User: The target is shikimate kinase, and the binder is an antibody Fv.

Target sequence: MDLVVVNFMEDNQAGVSRLISEFLHRPVTDLNQEIVNLSGQTMDELTMSRGEENLRQIEHDVFGAKLAERNVVLTAPSHVLTRYENLKMLQETGAFVVVLKDQKNADKTFEAMLEQNFGHDRMIDAAELSTKEAARRVAACWSTQKAA

Starting Fv: VH: EVQLQESGPSLVKPSQTLSLTCSVTGDSITNGWWSWIRKFPGNKLEYMGYIHSSGSTYYHPSLKSRISITRDTSKNQHYLQLSSVTTEDTATYYCANGPGSYWGEGTLVTVSA VL: DIVLTQSPATLSVTPGDSVSLSCRASQSVDELFHWYQQKSHESPRLLIKYADERASGIPSRFSGSGSGTDFTLSINSVETEDFGMYFCQQSLQPPFTFGGGTKLEIK

Predicted complex (target, then binder):
């Protein structure tokens, strides 16, 4: 079963990814870092060279490729799920999804849609959590998933 | 009670390959990740790389062309190989678990003609 | 590479003094920041993990604080066994890096 962490917080993505990897004792793929690794360009360079629309397509392709691998842990920024095809892929693959919410800048309609699709118990309010607290909540959520 | 122990030669000639073994007891190397760190004369520490329980590796970019970290899960050992050594590779070499909560005793390796 | 700058390079104290060691990162390392002690002829020993969590078996006189770029290791009432080298380390961004060390020595 894949674990997919959808992160609304902008400034802690690298820290969250690293800490989840350490707490779960498993490699974690950060979607943006994977795109950088595969392309040899930074996200800013890709935006300038390819344009935003092509970048969203690259995100979709890499997201799908990683989901096709079994037993991955993947972290992604929340905007990835604003693309309907990506949301459908999560639903169809049966990935375990956890959402790190940011109350300060969160789109409440989008958050409500995610809660409806994945359940209240998969939504973590991370606005006042430190990076390690957020990662620990994700690890705890994952550890209880077999009760279902 | 986790214990790590480095073993291998203490003297290596320039251009040869440095090979070290880390033997782990009290935990399985199929969990987490396992690291090599070295300390140069003058107290400078360098994180060389690790092998993850998945088999994936990470190497310091300056060493990437010369370093290999491998494992044998049946022996509960992991290994460091550093090719084409120079006198600048003279250091005390440590193995450690991923979090750095357990370290081996360290082994001094001198690279000298 | 993220450069960790430790200060002071040497700190001379009398047992019983309380001290603070500083480490600054060239860019944010969030909470992925650790402190190690290394005494002469010993391996490094993890003191503080994730900025402020004492490692197992570490006395409560050791404490860590900070996040982002500025970190402090505090030793409340230094004991004779505490003299040695102290290193900071970041594990946010490869290559993972160490500071140059602070030597804690008897006055």
């Amino acid at each position: 079963m894949d674990l997919v962490v959808v992160n609304f917080m902008e400034d802690n993505q690298a820290g969250v990814s690293r800490l989840i990897s350490e707490f779960l004792h498993r490699p974690v793929t950060d979607l943006n870092q994977e795109i950088v690794n595969l392309s040899g360009q930074t996200m800013d360079e890709l935006t300038m060279s390819r344009g935003e629309e092509n970048l969203r397509q690259i995100e979709h392709d890499v997201f799908g490729a990683k989901l096709a691998e079994r037993n991955v842990v993947l972290t992604a920024p929340s905007h990835v799920l604003t693309r309907y095809e990506n949301l459908k892929m999560l639903q169809e693959t049966g990935a375990f999804v956890v959402v790190l919410k940011d109350q300060k800048n969160a789109d409440k309609t989008f958050e409500a849609m995610l809660e409806q699709n994945f359940g209240h118990d998969r939504m973590i309010d991370a606005a006042e959590l430190s990076t390690k607290e957020a990662a620990r909540r994700v690890a705890a959520c994952w550890s209880t998933q077999k009760a279902a | 009670e986790v214990q790590l122990q480095e073993s291998g030669p203490s003297l290596v000639k320039p251009s040869q390959t440095l090979s070290l073994t880390c033997s782990v007891t009290g935990d399985s190397i199929t969990n987490g990740w396992w690291s090599w760190i070295r300390k140069f004369p003058g107290n400078k520490l360098e994180y060389m790389g690790y092998i993850h329980s998945s088999g994936s590796t990470y190497y310091h970019p300056s060493l990437k062309s010369r370093i290999s970290i491998t494992r044998d899960t049946s022996k509960n050992q992991h290994y460091l190989q550093l090719s084409s050594v120079t006198t600048e590779d003279t250091a005390t070499y440590y193995c450690a678990n991923g979090p750095g909560s357990y370290w081996g005793e360290g082994t001094l390796v001198t690279v000298s003609a | 590479d993220i450069v960790l700058t430790q200060s002071p390079a040497t700190l001379s104290v009398t047992p019983g003094d309380s001290v603070s060691l500083s480490c600054r990162a060239s860019q944010s390392v969030d909470e992925l920041f650790h402190w190690y002690q290394q005494k002469s002829h010993e391996s490094p020993r993890l003191l503080i993990k994730y900025a402020d969590e004492r490692a197992s078996g570490i006395p409560s006189r050791f404490s860590g604080s900070g996040s982002g770029t500025d970190f402090t290791l505090s030793i409340n009432s230094v004991e004779t066994e505490d003299f040695g080298m102290y290193f900071c380390q970041q594990s946010l961004q490869p290559p993972f890096t160490f500071g140059g060390g602070t030597k804690l020595e008897i006055k």

Where is the site?

Expert: It covers a helix from Ala14 to Phe23, a loop from His25 to Pro27, and a helical patch bearing Thr131, Lys132 and Arg136. Binder residues are always marked heavy or light, and numbering runs sequentially along each chain. All structures and binding effects here come from computation, not measurement.

User: The first trial pairs light p.Asp52Thr with light p.Glu53Ser. What happens?

Expert: Predicted binding is much weaker. In CDR-L2, both acids form salt bridges with target Lys132, and light Glu53 also reaches Arg136. The variant cannot be placed reliably, plausibly because neutral side chains cannot pair with those charges.

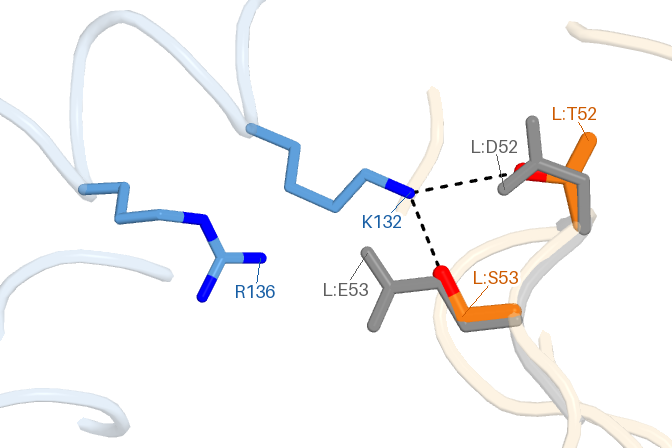
Light p.Asp52Thr and p.Glu53Ser near target Lys132 and Arg136, with old side chains gray, new ones orange and target residues blue. These views use one predicted model apiece and draw its polar contacts as dashes; the text goes by what most predictions agree on, which may be fewer bonds.

User: What about light p.Ser91Gln in CDR-L3?

Expert: This replacement is predicted to be very harmful. The serine's backbone hydrogen-bonds to target Arg18. Glutamine could in principle do the same, and with no dependable structure for the variant, the loss is unexplained.

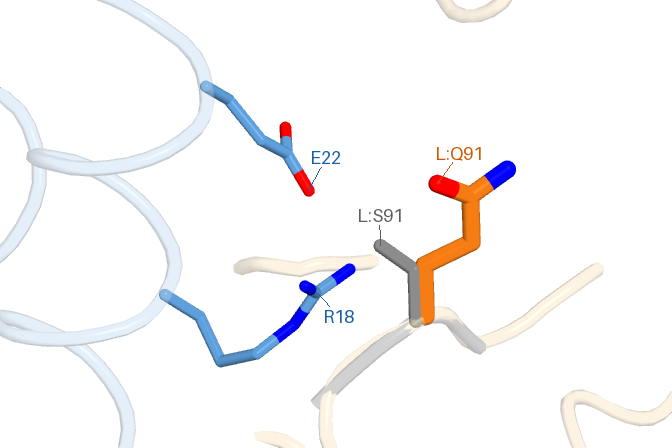
Light p.Ser91Gln beside target Arg18 and Glu22.

User: And light p.Asp30Met in CDR-L1?

Expert: It is predicted to destabilize the complex greatly. The aspartate lies against target Thr131 and hydrogen-bonds to it. Methionine is probably a poor partner for that polar residue, though the variant's geometry is uncertain.

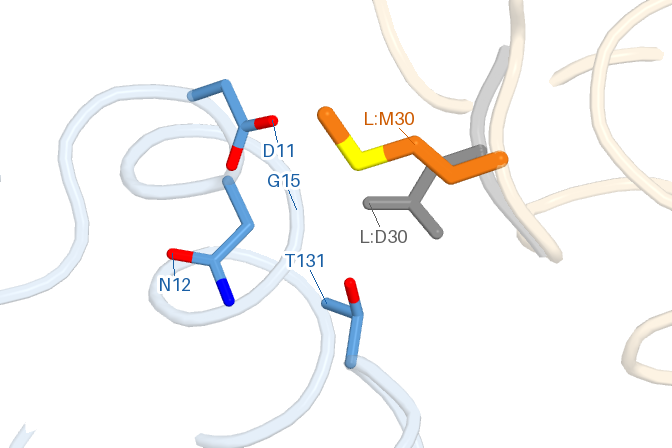
Light p.Asp30Met near target Asn12, Gly15 and Thr131.

User: How does light p.Leu92Ile fare?

Expert: Predicted binding is weaker. This CDR-L3 leucine rests on target Ala14. Isoleucine branches closer to the backbone and may fit less well, but no trustworthy placement confirms that.

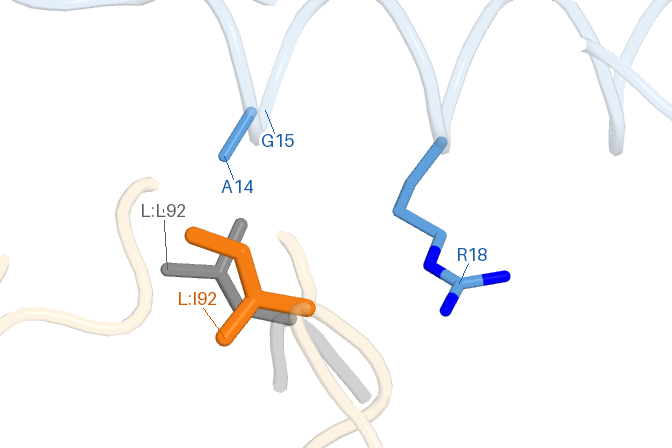
Light p.Leu92Ile with target Ala14, Gly15 and Arg18.

User: What does heavy p.Gly32Asn do in CDR-H1?

Expert: It is predicted to be beneficial, so the variant becomes the working design. Both residues only graze target His25. The benefit may be indirect: heavy Ser53 gains a hydrogen bond to the His25 backbone, and light Pro94 settles against Arg18.

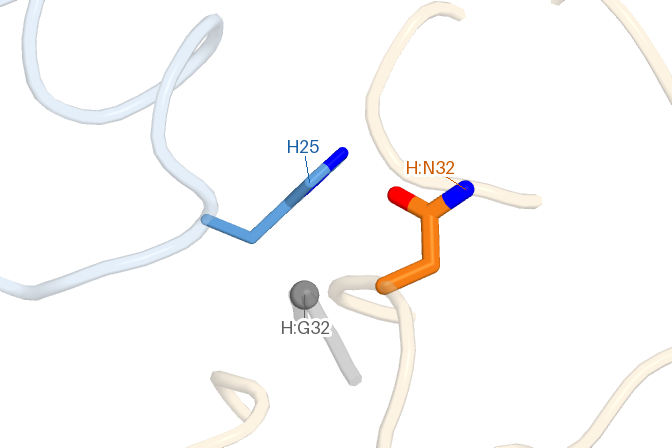
Heavy p.Gly32Asn beside target His25.

User: Suppose heavy p.Ser54Asp and heavy p.Ser101Glu are added?

Expert: Predicted binding is stronger, and both join the working design. Heavy position 54 in CDR-H2 still contacts target Pro27, while heavy position 101 in CDR-H3 has no lasting contact either way. Heavy Asn32 now leans on His25, the heavy Asn31 backbone hydrogen-bonds to it, and heavy His52 bonds to Ser21, although light Pro94 leaves Arg18. Better seating may explain the gain, but neither replacement can be credited alone.

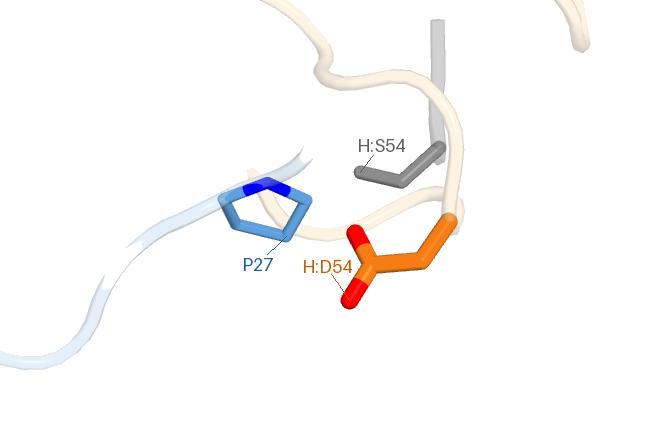
Heavy p.Ser54Asp beside target Pro27.

User: What about heavy p.Asp54Ser with heavy p.Ser56Lys?

Expert: The pair is predicted to be deleterious. The restored serine still meets target Pro27, and the lysine, like its predecessor, only brushes it. The recently gained contacts with His25 and Ser21 disappear, which may account for the decline.

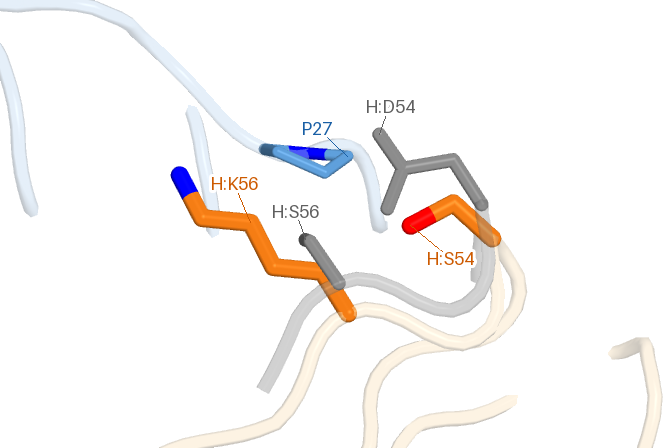
Heavy p.Asp54Ser and p.Ser56Lys around target Pro27.

User: And light p.Asp30Gly with light p.Leu92Ile?

Expert: Predicted binding is far weaker, with no reliable arrangement of the complex. Glycine has no side chain to engage target Thr131, and the isoleucine replacing the leucine on Ala14 is unfavorable alone in an earlier trial. Both may contribute.

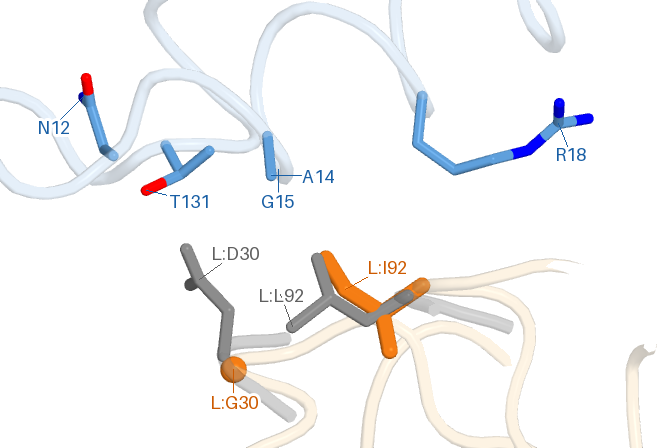
Light p.Asp30Gly and p.Leu92Ile near target Ala14, Arg18 and Thr131.

User: How does heavy p.Asp54Ser do alongside light p.Phe33Leu?

Expert: Together they are predicted to be very harmful. The serine loosens contact with target Pro27, while light position 33 has no stable target contact before or after. Light Pro94 regains Arg18, but heavy Asn32 loses His25 and light Leu32 loses Gly15. The phenylalanine might support the shape of CDR-L1, though this trial does not isolate it.

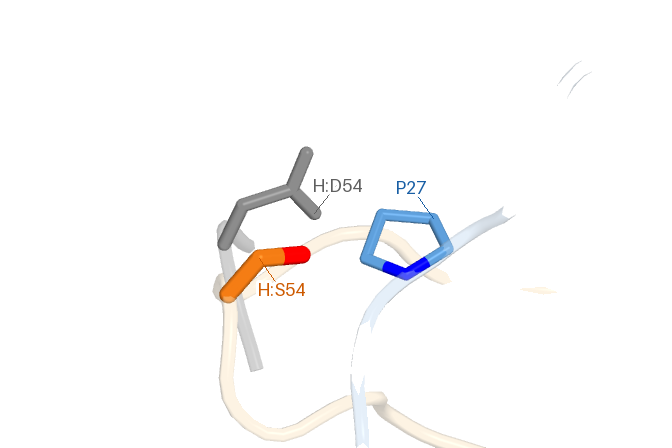
Heavy p.Asp54Ser next to target Pro27.

User: What follows from light p.Asp30Glu and light p.Glu53Gln?

Expert: They are predicted to destabilize the complex severely. The longer glutamate hydrogen-bonds to the target's Gly15 backbone instead of Thr131. Glutamine offers Lys132 a hydrogen bond in place of the salt bridges to Lys132 and Arg136, and heavy-chain contacts shift too. Both reach and charge may matter here.

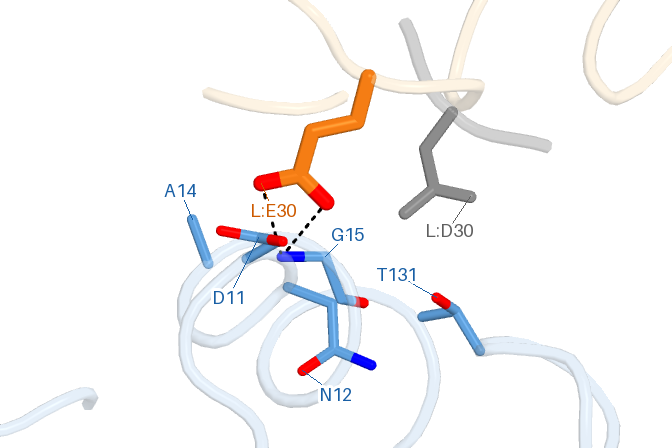
Light p.Asp30Glu among target Asn12, Gly15 and Thr131.

User: And heavy p.Asn32Tyr with light p.Asp30Ser?

Expert: Predicted binding is weaker. Tyrosine keeps the contact with target His25, but serine only skims Gly15 and Thr131, and light Glu31 loses its bond to the Thr131 backbone. New light-chain packing elsewhere apparently fails to compensate.

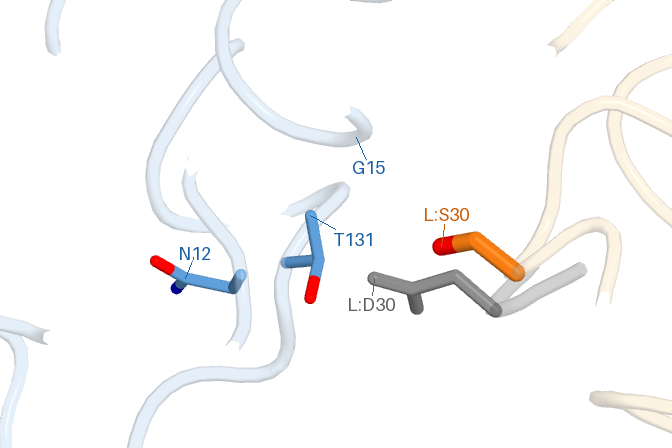
Light p.Asp30Ser near target Asn12, Gly15 and Thr131.

User: What does heavy p.His52Ile do?

Expert: It is predicted to be harmful. This CDR-H2 histidine hydrogen-bonds to target Ser21 and lies against Arg26 and Pro27, whereas isoleucine retains only Pro27. Although heavy Tyr50 gains a bond to Arg18, the polar ring seems the better match for this surface.

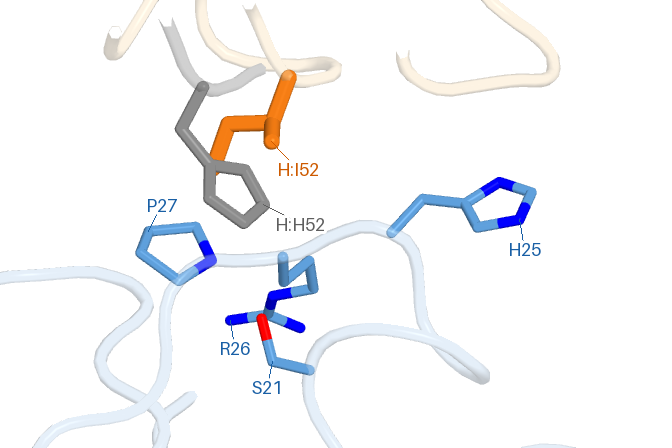
Heavy p.His52Ile with target Ser21, His25, Arg26 and Pro27.

User: How about light p.Leu32Ile plus light p.Leu92Ile?

Expert: Predicted binding is much weaker. Light Leu32 nestles against target Gly15, Arg18 and Leu19, and its replacement loses Arg18. Light Ile92 makes only glancing contact around Ala14. Since hydrophobicity hardly changes, shape probably matters along this helix.

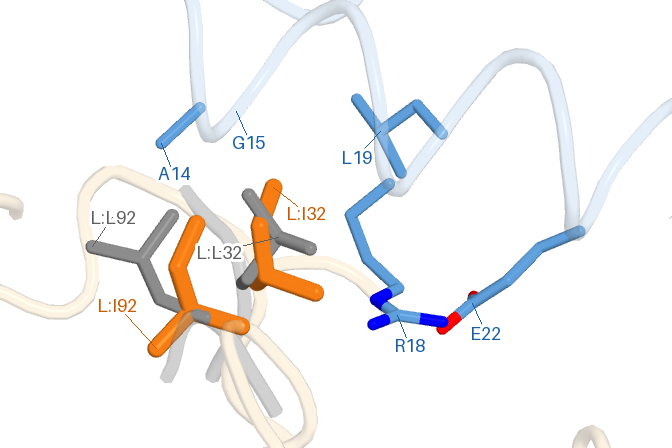
Light p.Leu32Ile and p.Leu92Ile along target Ala14, Gly15, Arg18 and Leu19.

User: And heavy p.Tyr50Gly with light p.Leu32Gln?

Expert: This trial is predicted to be highly deleterious, and the variant's placement is uncertain. Glutamine puts a polar amide where leucine fits against target Gly15, Arg18 and Leu19. The tyrosine scarcely reaches Arg18, but removing its ring could disturb the Fv itself.

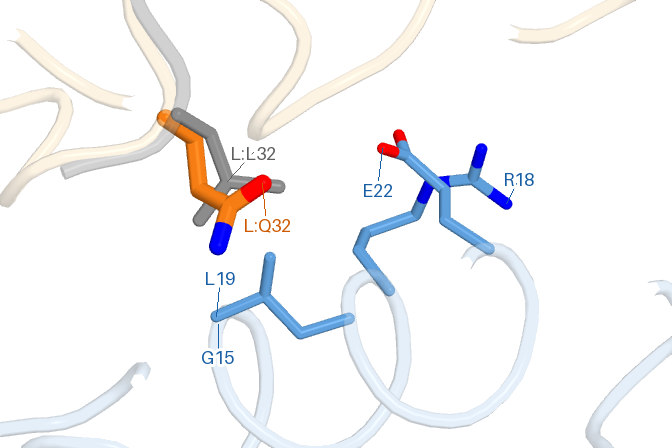
Light p.Leu32Gln, overlaid on the earlier design's pose, near target Gly15, Arg18 and Leu19.

User: What about heavy p.Pro99Val with light p.Ser91Arg?

Expert: They are predicted to stabilize the complex, and both enter the working design. Light Ser91, which by now hydrogen-bonds to target Glu22, gives way to an arginine that forms a salt bridge there. In CDR-H3, valine also touches Glu22, whereas proline has no steady contact. Heavy Trp33 gains His25 and the light Leu92 backbone bonds to Arg18, while heavy Asn31 and heavy His52 lose their hydrogen bonds. Closer engagement of Glu22 is the likely reason, with each replacement's share unknown.

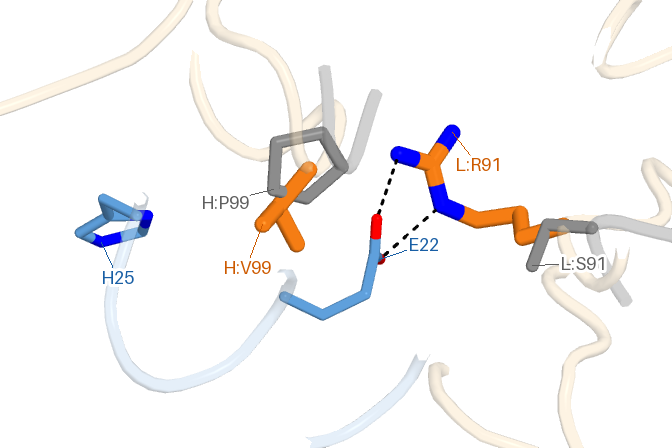
Heavy p.Pro99Val and light p.Ser91Arg near target Glu22 and His25.

User: How do heavy p.Ser53Lys and heavy p.Ser56Gly fare?

Expert: Predicted binding is weaker. Lysine rests against target His25 but gives up serine's hydrogen bond to its backbone. Glycine drops a faint Pro27 contact, and heavy Asn32 slips off His25. Packing may be a poor substitute for that bond.

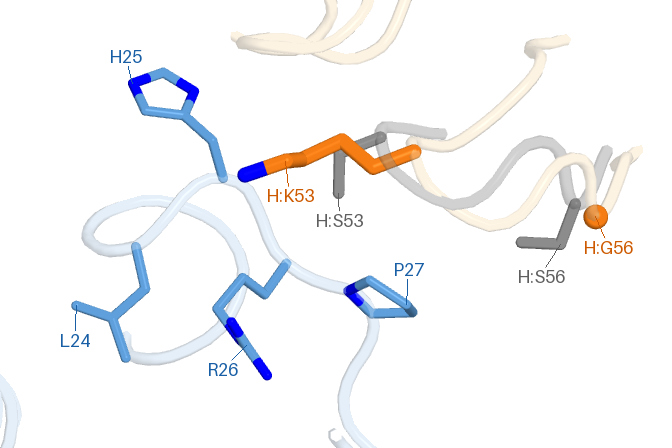
Heavy p.Ser53Lys and p.Ser56Gly beside target His25, Arg26 and Pro27.

User: And heavy p.His52Asp?

Expert: It is predicted to be deleterious. Histidine here spans target His25, Arg26 and Pro27, while aspartate reaches only Pro27, and the light Leu92 bond to Arg18 goes too. As with isoleucine, losing the ring's broad contact is a plausible cause.

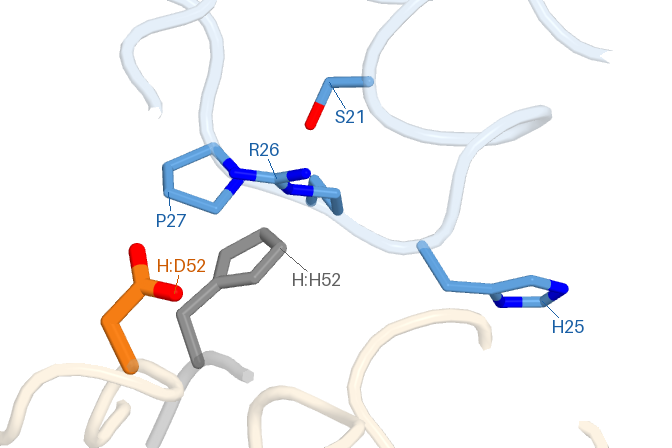
Heavy p.His52Asp with target Ser21, His25, Arg26 and Pro27.

User: Which design is best overall?

Expert: It is the working design carrying heavy p.Gly32Asn, p.Ser54Asp, p.Pro99Val and p.Ser101Glu, plus light p.Ser91Arg. Its predicted binding is much stronger than the starting Fv's, and its interface is modelled with confidence.

Its sequence: VH: EVQLQESGPSLVKPSQTLSLTCSVTGDSITNNWWSWIRKFPGNKLEYMGYIHSDGSTYYHPSLKSRISITRDTSKNQHYLQLSSVTTEDTATYYCANGVGEYWGEGTLVTVSA VL: DIVLTQSPATLSVTPGDSVSLSCRASQSVDELFHWYQQKSHESPRLLIKYADERASGIPSRFSGSGSGTDFTLSINSVETEDFGMYFCQQRLQPPFTFGGGTKLEIK

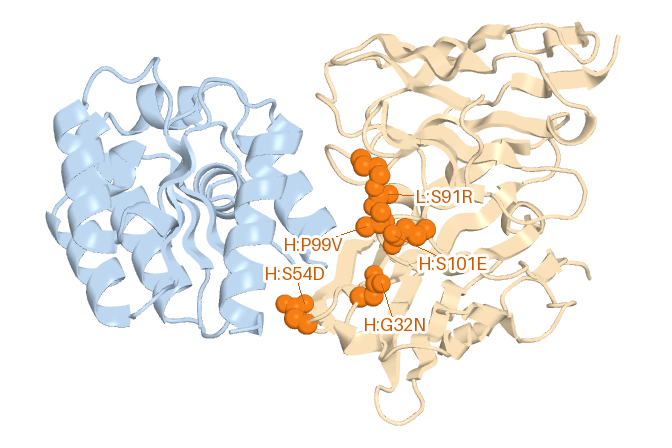
The whole final complex, with the target pale blue, the binder pale orange and side chains that differ from the start as orange spheres.

User: What does this target want from a binder?

Expert: The predictions favor acids at light positions 52 and 53, facing target Lys132 and Arg136, and aspartate at light position 30 for Thr131. Along the helix they favor leucines at light positions 32 and 92. Light Glu31, light Tyr50 and light Phe96 also carry contacts, though no trial varies them. At target Glu22, light Arg91 and heavy Val99 are favored as a pair. The His25 to Pro27 loop appears to suit the ring of heavy His52, flanked by the compact polar side chains of heavy Asn32, heavy Ser53 and heavy Asp54.

The predictions disfavor neutralizing the CDR-L2 acids, replacing light Asp30 or heavy His52, putting glutamine at light position 91, and exchanging the interface leucines for isoleucines. Preferences drawn only from paired replacements remain less certain.